# Nanobody edits against an ArnR1-like winged helix-turn-helix domain-containing protein

Target sequence: MIFEDLIGLLKKKGFKDTLFVLTKQPNNKVDKHTFYNELNKFSYYNSFFRVKDDLIKKGLIEIENSNKIKYIKLTKKGLDVYNKLDEINNLVKT

Starting nanobody, numbered sequentially along the chain: DVQLVESGGGLVQPGGSLRLSCVASGFTFSSYEMGWVRQAPGKGLEWVSDIDKEGETYYADSVKGRFAISRDNAKNTLYLQMNRLKPEDTAVYYCARHSDKFDSSSEFGIDIAGQGTQVTVSS

Modelled complex:
């Protein structure tokens, strides 16, 4: 089926919400607790965990450890995907 | 089997206090980061607070300065002291165990194994 992988991701609330939070962070990277705080503003904690493994497997995000602090980072690929989806969304608006 | 048993919830007026407890069994409690999450009626889970193995604490902005997380590793017990409670704190509160395995081959996960404890803040 055409676009099946993409449609599968787009159906998951956590996909959009995760990428949105990360695109607003300096260097597209943030510690996990700040990330949770940003999600609490408009989304849900468990929405991230439902997509986390898939986003890592597809190379859209990375998890980094530094001195006991766990960071979530949007990869270059993840940013490109986000920007292209934003472009497509603008094309299909009325 | 991992078991997390939450208690200490109840009905309280705005400005009141409650202390939640979570008794853990079936794993080495001192080896895990632990936390609290909550679920308001009709909503998803909201992160509340975490405490790591060394006792360092972290709070959601909505509860910072009002809630205090702590642990007693000798009693396998996690606590949440909730002060200056507000109606928006009304939720079922769940104790959560975190995985410390952040590497490329390990699952990063969270366990919510208990039934939670209801906190209702109403005048």
């Amino acid at each position: 089926m055409i676009f099946e992988d993409l449609i599968g991701l787009l159906k998951k609330k956590g996909f959009k919400d995760t990428l949105f939070v990360l695109t607003k962070q300096p260097n597209n990277k943030v510690d996990k607790h700040t990330f949770y705080n940003e999600l609490n503003k408009f989304s849900y904690y468990n929405s991230f965990f439902r997509v986390k493994d898939d986003l890592i497997k597809k190379g859209l995000i990375e998890i980094e450890n530094s001195n006991k602090i766990k960071y979530i980072k949007l990869t270059k690929k993840g940013l490109d995907v986000y920007n292209k989806l934003d472009e497509i969304n603008n094309l299909v608006k009325t | 089997d991992v078991q997390l048993v939450e208690s200490g919830g109840g009905l309280v007026q705005p400005g009141g206090s409650l202390r939640l407890s979570c008794v853990a069994s079936g794993f080495t409690f001192s080896s895990y980061e632990m936390g609290w999450v909550r679920q308001a009626p009709g909503k998803g889970l909201e992160w509340v607070s975490d405490i790591d193995k060394e006792g360092e604490t972290y709070y959601a902005d909505s509860v910072k300065g009002r809630f205090a997380i702590s642990r007693d590793n000798a009693k396998n017990t996690l606590y949440l002291q909730m002060n200056r409670l507000k109606p928006e704190d009304t939720a079922v509160y769940y104790c959560a165990r975190h995985s410390d395995k952040f590497d490329s081959s390990s699952e990063f996960g969270i366990d919510i194994a208990g039934q939670g404890t209801q906190v209702t803040v109403s005048s």

All structures and binding outcomes described here were predicted by computation, not measured.

## Step 1: E33Y + F102Q

In the starting binder, E33 formed a salt bridge with target K32, and F102 lay against target N65 and K70. Predicted affinity fell sharply. The variant could not be placed reliably, so the lost charge pairing is only a possible cause. The starting design remained the parent sequence.

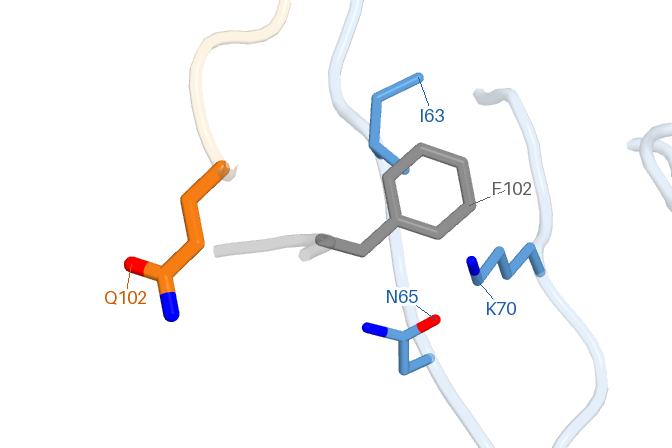
F102Q overlaid on the parent pose near target I63, N65 and K70, with the old side chain gray, the new one orange and target residues blue. Throughout, dashed lines are the polar contacts of just the one model drawn; the text counts only contacts that most of the models share.

## Step 2: E54D + F102Y

Binder E54 only grazed target K68, while F102 rested on target N65 and K70. The variant was predicted to bind better and became the parent sequence. D54 formed a salt bridge with target K68, and Y102 retained only target N65. The shorter acid may have positioned its charge better, although neither edit was tested alone.

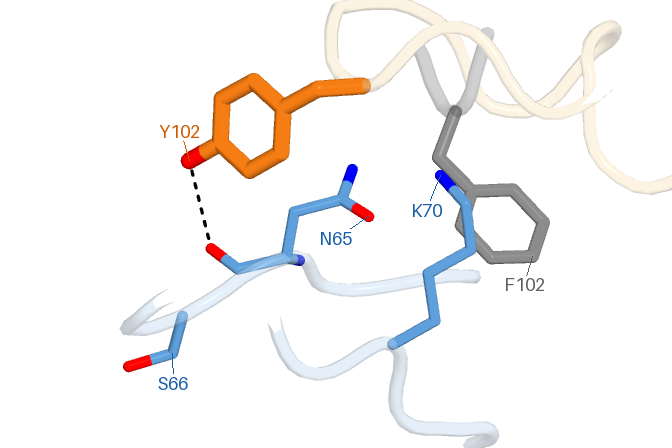
F102Y beside target N65, S66 and K70.

## Step 3: D50Q + F108L

Binder D50 packed against and hydrogen-bonded to target H33. F108 occupied a pocket of target K32, Y36, F48, K52, I63, K70 and I72, with a backbone hydrogen bond to K52. This pair came out far behind in the prediction. No dependable pose emerged to show which edit mattered.

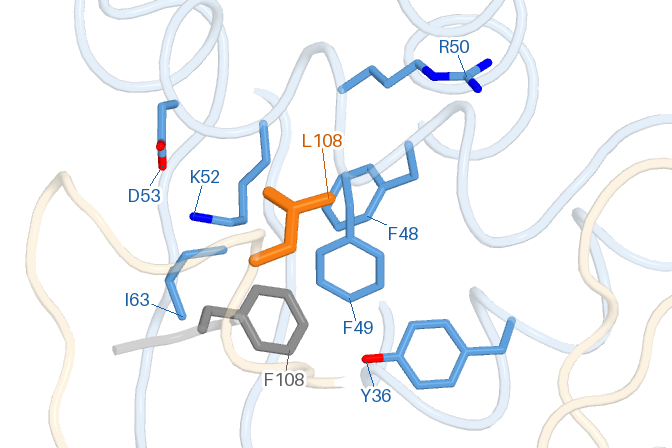
F108L overlaid on the parent pose near target Y36, F48, K52 and I63.

## Step 4: D52N + F108I

Binder D52 had no stable partner, whereas F108 sat in the pocket around target F48. Predicted affinity rose, and both edits were carried forward.

I108 kept the pocket contacts except target Y36. Binder W47 gained packing with target N37, D100 a salt bridge with target K70, and S104 a backbone hydrogen bond to target N65, which binder Y102 released. The smaller hydrophobic side chain may have let the loop settle more favorably.

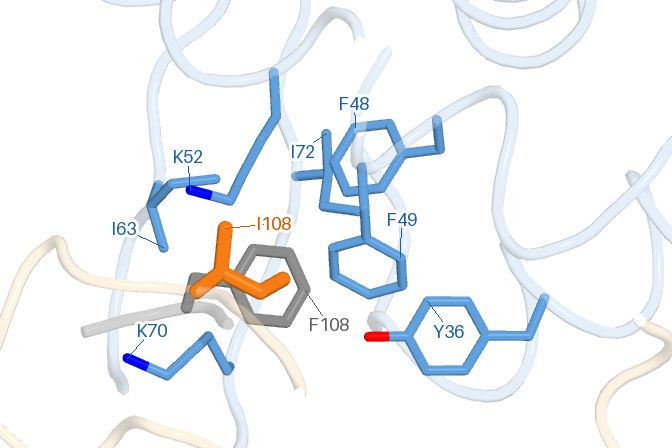
F108I among target F48, K52, I63, K70 and I72.

## Step 5: S105E + I108D

Binder S105 brushed target N65, and I108 filled the pocket. The variant was predicted to bind worse. E105 only skimmed target I56, D108 held no lasting contact, and binder E107 lost its backbone hydrogen bond to target K70. A carboxylate probably suited the largely nonpolar pocket poorly.

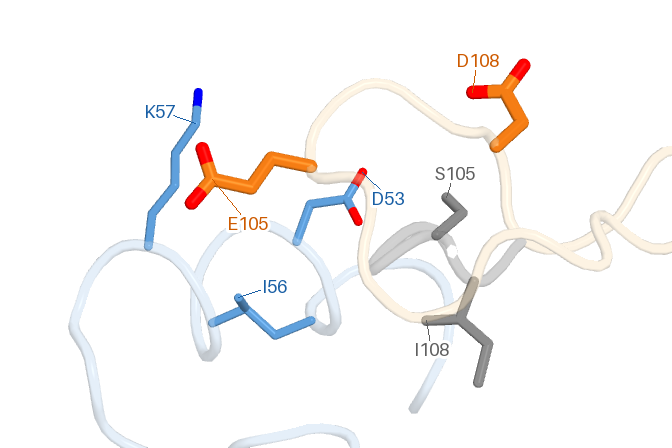
S105E + I108D with target D53, I56 and K57.

## Step 6: K101F + I108D

Binder K101 made no persistent contact, unlike the pocket residue I108. Predicted affinity fell. F101 packed against target K52, I63 and K70, while D108 scarcely reached target K52 and D53. The added aromatic packing apparently could not make up for the lost isoleucine.

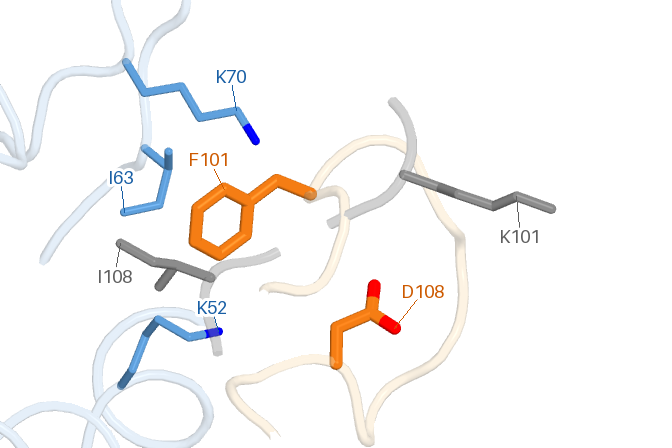
K101F + I108D near target K52, I63 and K70.

## Step 7: T28S + I108D

Binder T28 had no steady partner, and I108 lay in the pocket. The variant came out behind in the prediction. S28 remained unengaged, and D108 merely grazed target K52. With three different companion edits giving the same result, I108D was the likely cause, plausibly because burying a charge is costly.

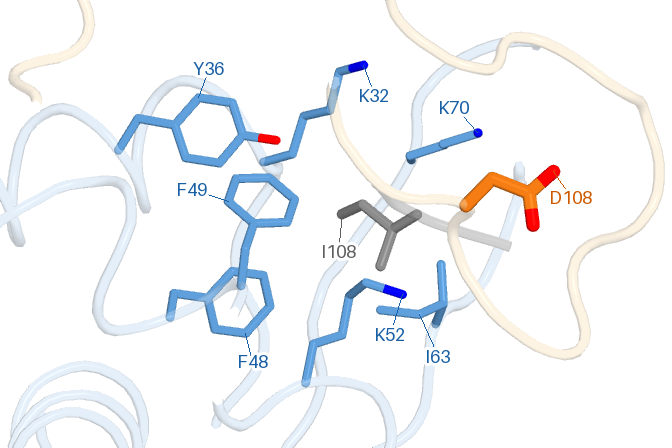
I108D with target F48, K52, I63 and K70.

## Step 8: D50I + E107D

Binder D50 hydrogen-bonded to target H33, and E107 made a backbone hydrogen bond to target K70. Predicted affinity fell steeply. I50 packed against target Y36 instead, D107 disengaged, and binder E33 also lost its hydrogen bond to target H33. An isoleucine side chain cannot hydrogen-bond, which may have disrupted this polar cluster.

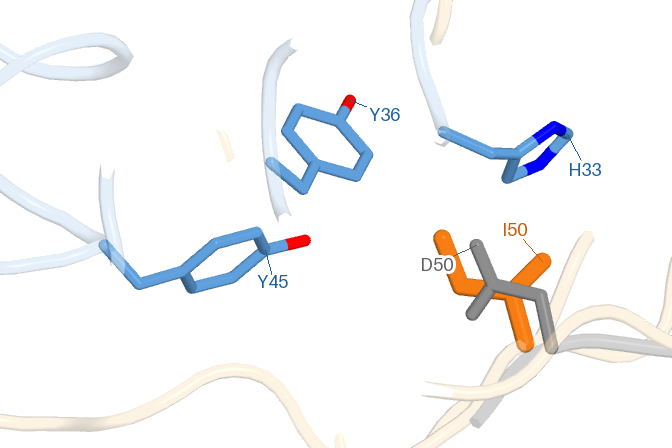
D50I beside target H33, Y36 and Y45.

## Step 9: D54G + D100G

Binder D54 and D100 formed salt bridges with target K68 and K70, respectively. The variant was predicted to bind worse than the parent sequence. Neither glycine held a contact, suggesting that at least one charge pair had helped, though added loop flexibility could also have been costly.

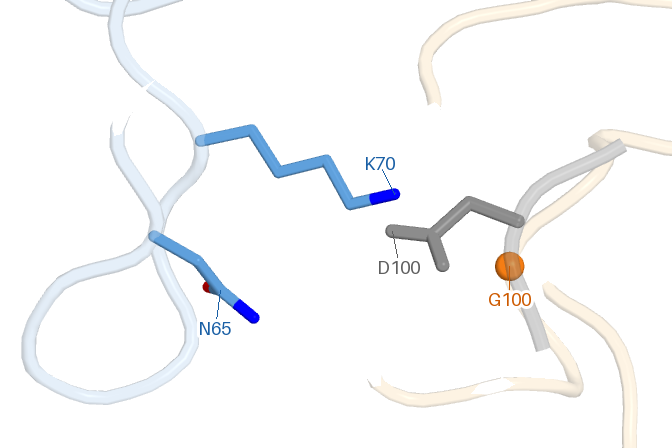
D100G near target N65 and K70.

## Step 10: S106D + I110M

Binder S106 lightly touched target I63, and I110 rested on target Y45 and F49. The pair came out ahead in the prediction and entered the parent sequence.

D106 stayed peripheral, near target I56 and I63. M110 packed against target Y36 and Y45, with a backbone hydrogen bond to the latter. Binder H98 gained packing and a hydrogen bond with target K32, while binder V37 and W47 left target Y45. Flexible methionine may have fitted the two tyrosines better, but its effect was not isolated.

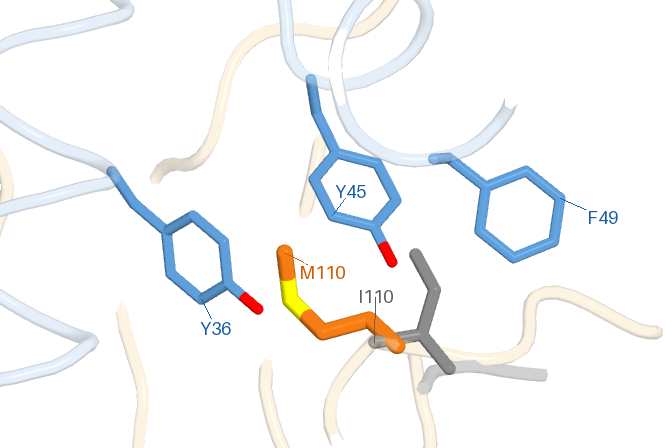
I110M among target Y36, Y45 and F49.

## Step 11: E33D + M110W

Binder E33 bonded to target K32 and H33, while M110 lay against target Y36 and Y45. A large fall in predicted affinity followed. D33 lost both partners, and W110 kept only target Y45. Aspartate was perhaps too short, or tryptophan too bulky.

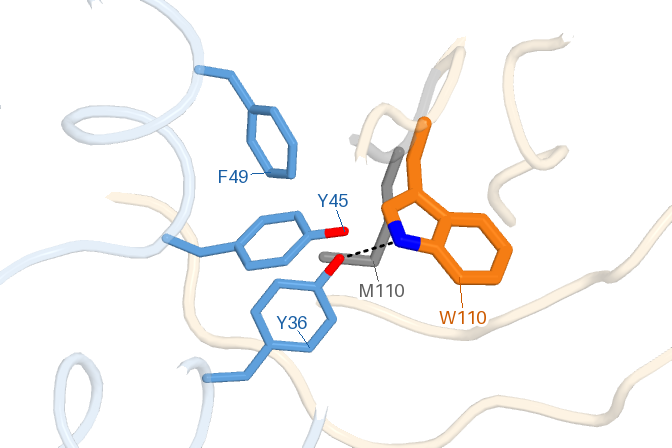
M110W with target Y36, Y45 and F49.

## Step 12: D103Q + G109V

Binder D103 skimmed target N65 and K70, as G109 did target Y36, Y45 and K52. The variant was predicted to bind much worse. The pose shifted, leaving Q103 unengaged and V109 just reaching target F49. The loop may have needed glycine's small size or backbone freedom.

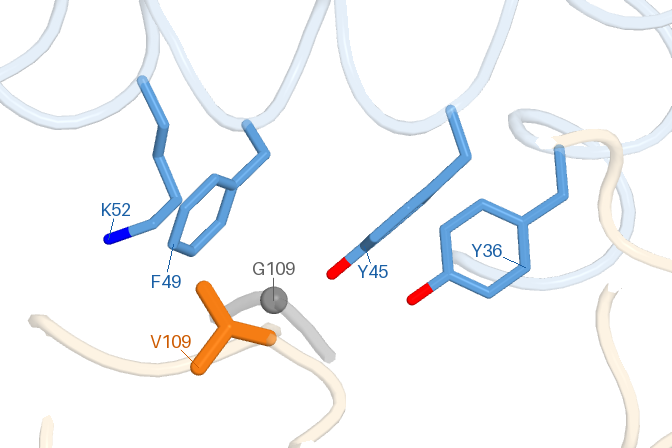
G109V near target Y36, Y45, F49 and K52.

## Step 13: I108F + M110I

These edits restored two starting residues. Binder I108 had packed against target F48, I63, K70 and I72, and M110 against target Y36 and Y45. Predicted affinity fell markedly. In a shifted pose, F108 touched more of the target and I110 returned to target Y45 and F49. Binder D61 and H98 lost hydrogen bonds to target N37 and K32, respectively, possibly outweighing the extra packing.

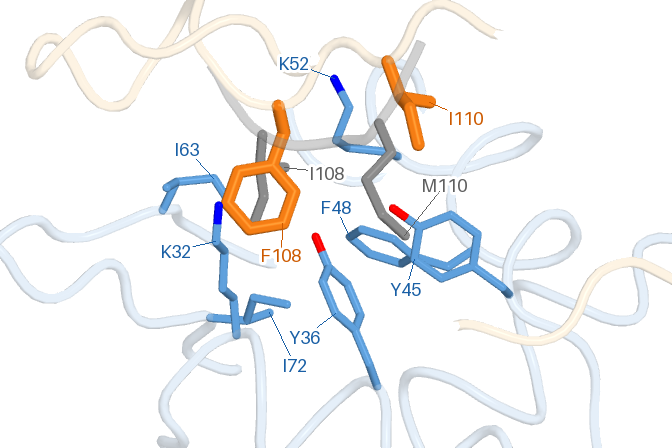
I108F + M110I among target Y36, Y45, F48 and I63.

## Step 14: D50N + S105G

Binder D50 engaged target H33, and S105 made a backbone hydrogen bond to target N65. The variant came out far behind in the prediction and had no reliable pose. Every replacement of D50 had now accompanied a large loss, suggesting that its charge mattered, although none was tested alone.

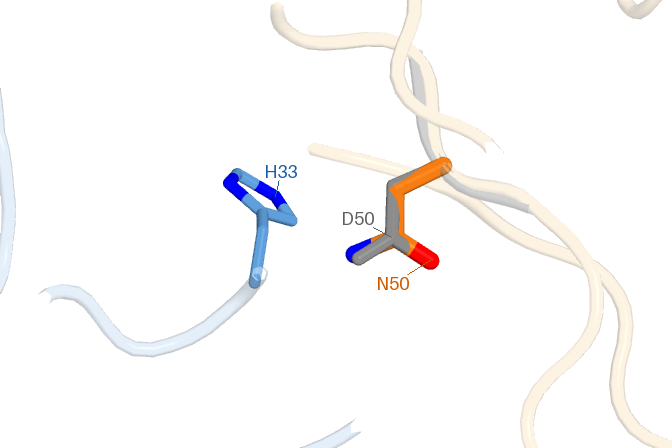
D50N overlaid on the parent pose beside target H33.

## Step 15: D103P + I108T

Binder D103 brushed target N65 and K70, while I108 occupied the pocket. Predicted affinity fell substantially. The binder moved, with P103 only grazing target D53 and T108 target Y45 and F49. Proline may have distorted the loop, or threonine may have been too small and polar.

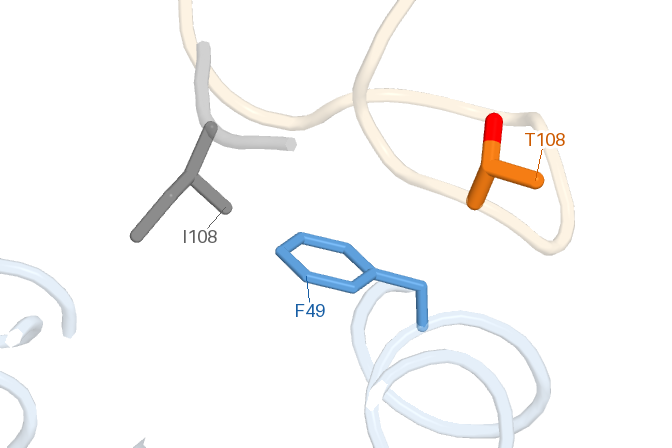
I108T near target F49.

## Step 16: S105D + I108F

Binder S105 and the pocket residue I108 made backbone hydrogen bonds to target N65 and K52, respectively. This variant was predicted to bind far worse. D105 only skirted target K52, D53 and I56. F108 stayed in the pocket, but its backbone bond switched to target Y45, and binder W47 and D61 lost target N37. The larger ring may have unsettled distant contacts.

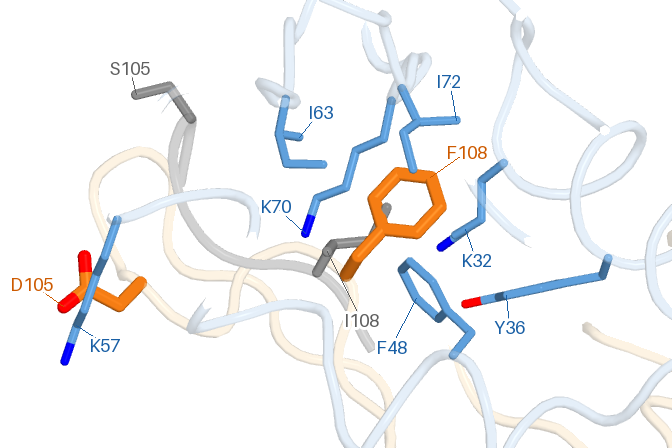
S105D + I108F with target F48, K57, I63 and I72.

## Step 17: D106V + I108E

Binder D106 lay loosely by target I56 and I63, and I108 sat in the pocket. Predicted affinity fell. V106 packed against target K52, but E108 found no stable partner. As with aspartate, the pocket appeared to disfavor an acid.

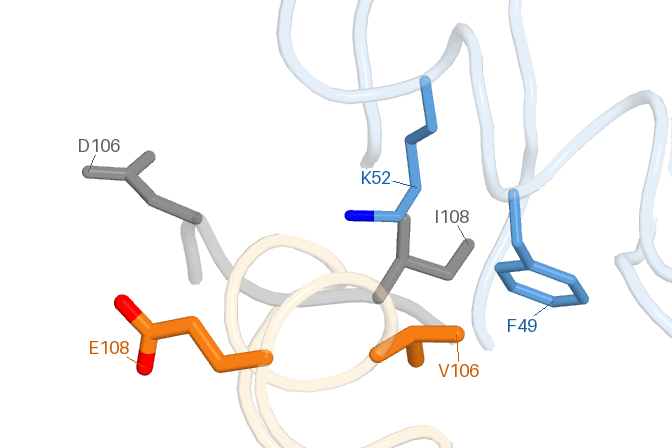
D106V + I108E beside target F49 and K52.

## Step 18: E107P + I108F

Binder E107 made a backbone hydrogen bond to target K70, beside the pocket holding binder I108. The pair finished far behind in the prediction. P107 packed against target I63 and K70 without that bond, and F108 filled the pocket, again bonding to target Y45. Binder W47 lost target N37, as in every I108F variant, suggesting that the ring altered the wider fit.

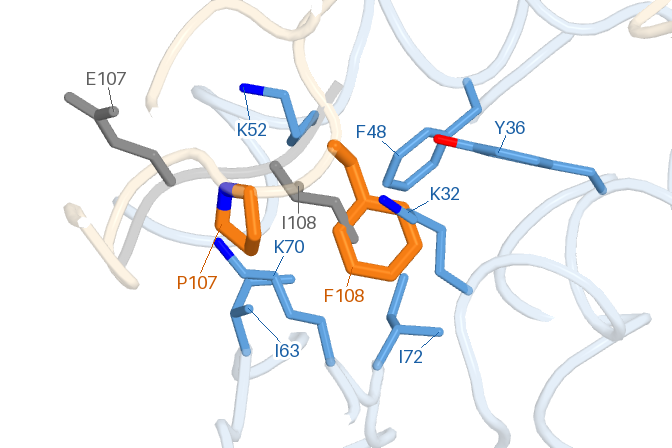
E107P + I108F among target F48, K52, I63 and K70.

## Final design: D52N + E54D + F102Y + S106D + F108I + I110M

The best design combined steps 2, 4 and 10. It had a confidently modelled interface and was predicted to bind far better than the starting nanobody.

Final sequence: DVQLVESGGGLVQPGGSLRLSCVASGFTFSSYEMGWVRQAPGKGLEWVSDINKDGETYYADSVKGRFAISRDNAKNTLYLQMNRLKPEDTAVYYCARHSDKYDSSDEIGMDIAGQGTQVTVSS

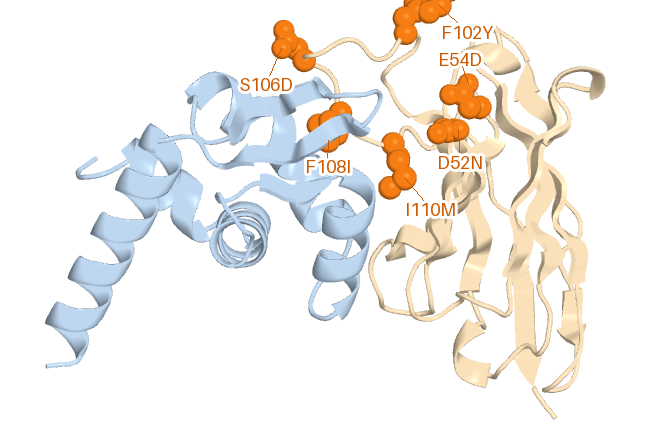
The final complex, with the target pale blue, the binder pale orange and side chains differing from the start as orange spheres.

The predictions favored isoleucine at binder position 108, against target F48, I63 and I72, and flexible methionine at binder position 110, against target Y36 and Y45. They also favored acids facing the target's lysines and histidine: binder E33 at target K32, D50 at target H33, D54 at target K68 and D100 near target K70. Unedited binder L45, W47 and D61 supported the interface along the target stretch from H33 to N46.

Because edits came in pairs, these individual preferences remain inferences. The predictions argued against acidic or small polar residues at binder position 108, restoring phenylalanine there, replacing D50, altering E33, and adding bulk at G109 or M110. Additional packing did not ensure higher predicted affinity when hydrogen bonds were lost elsewhere.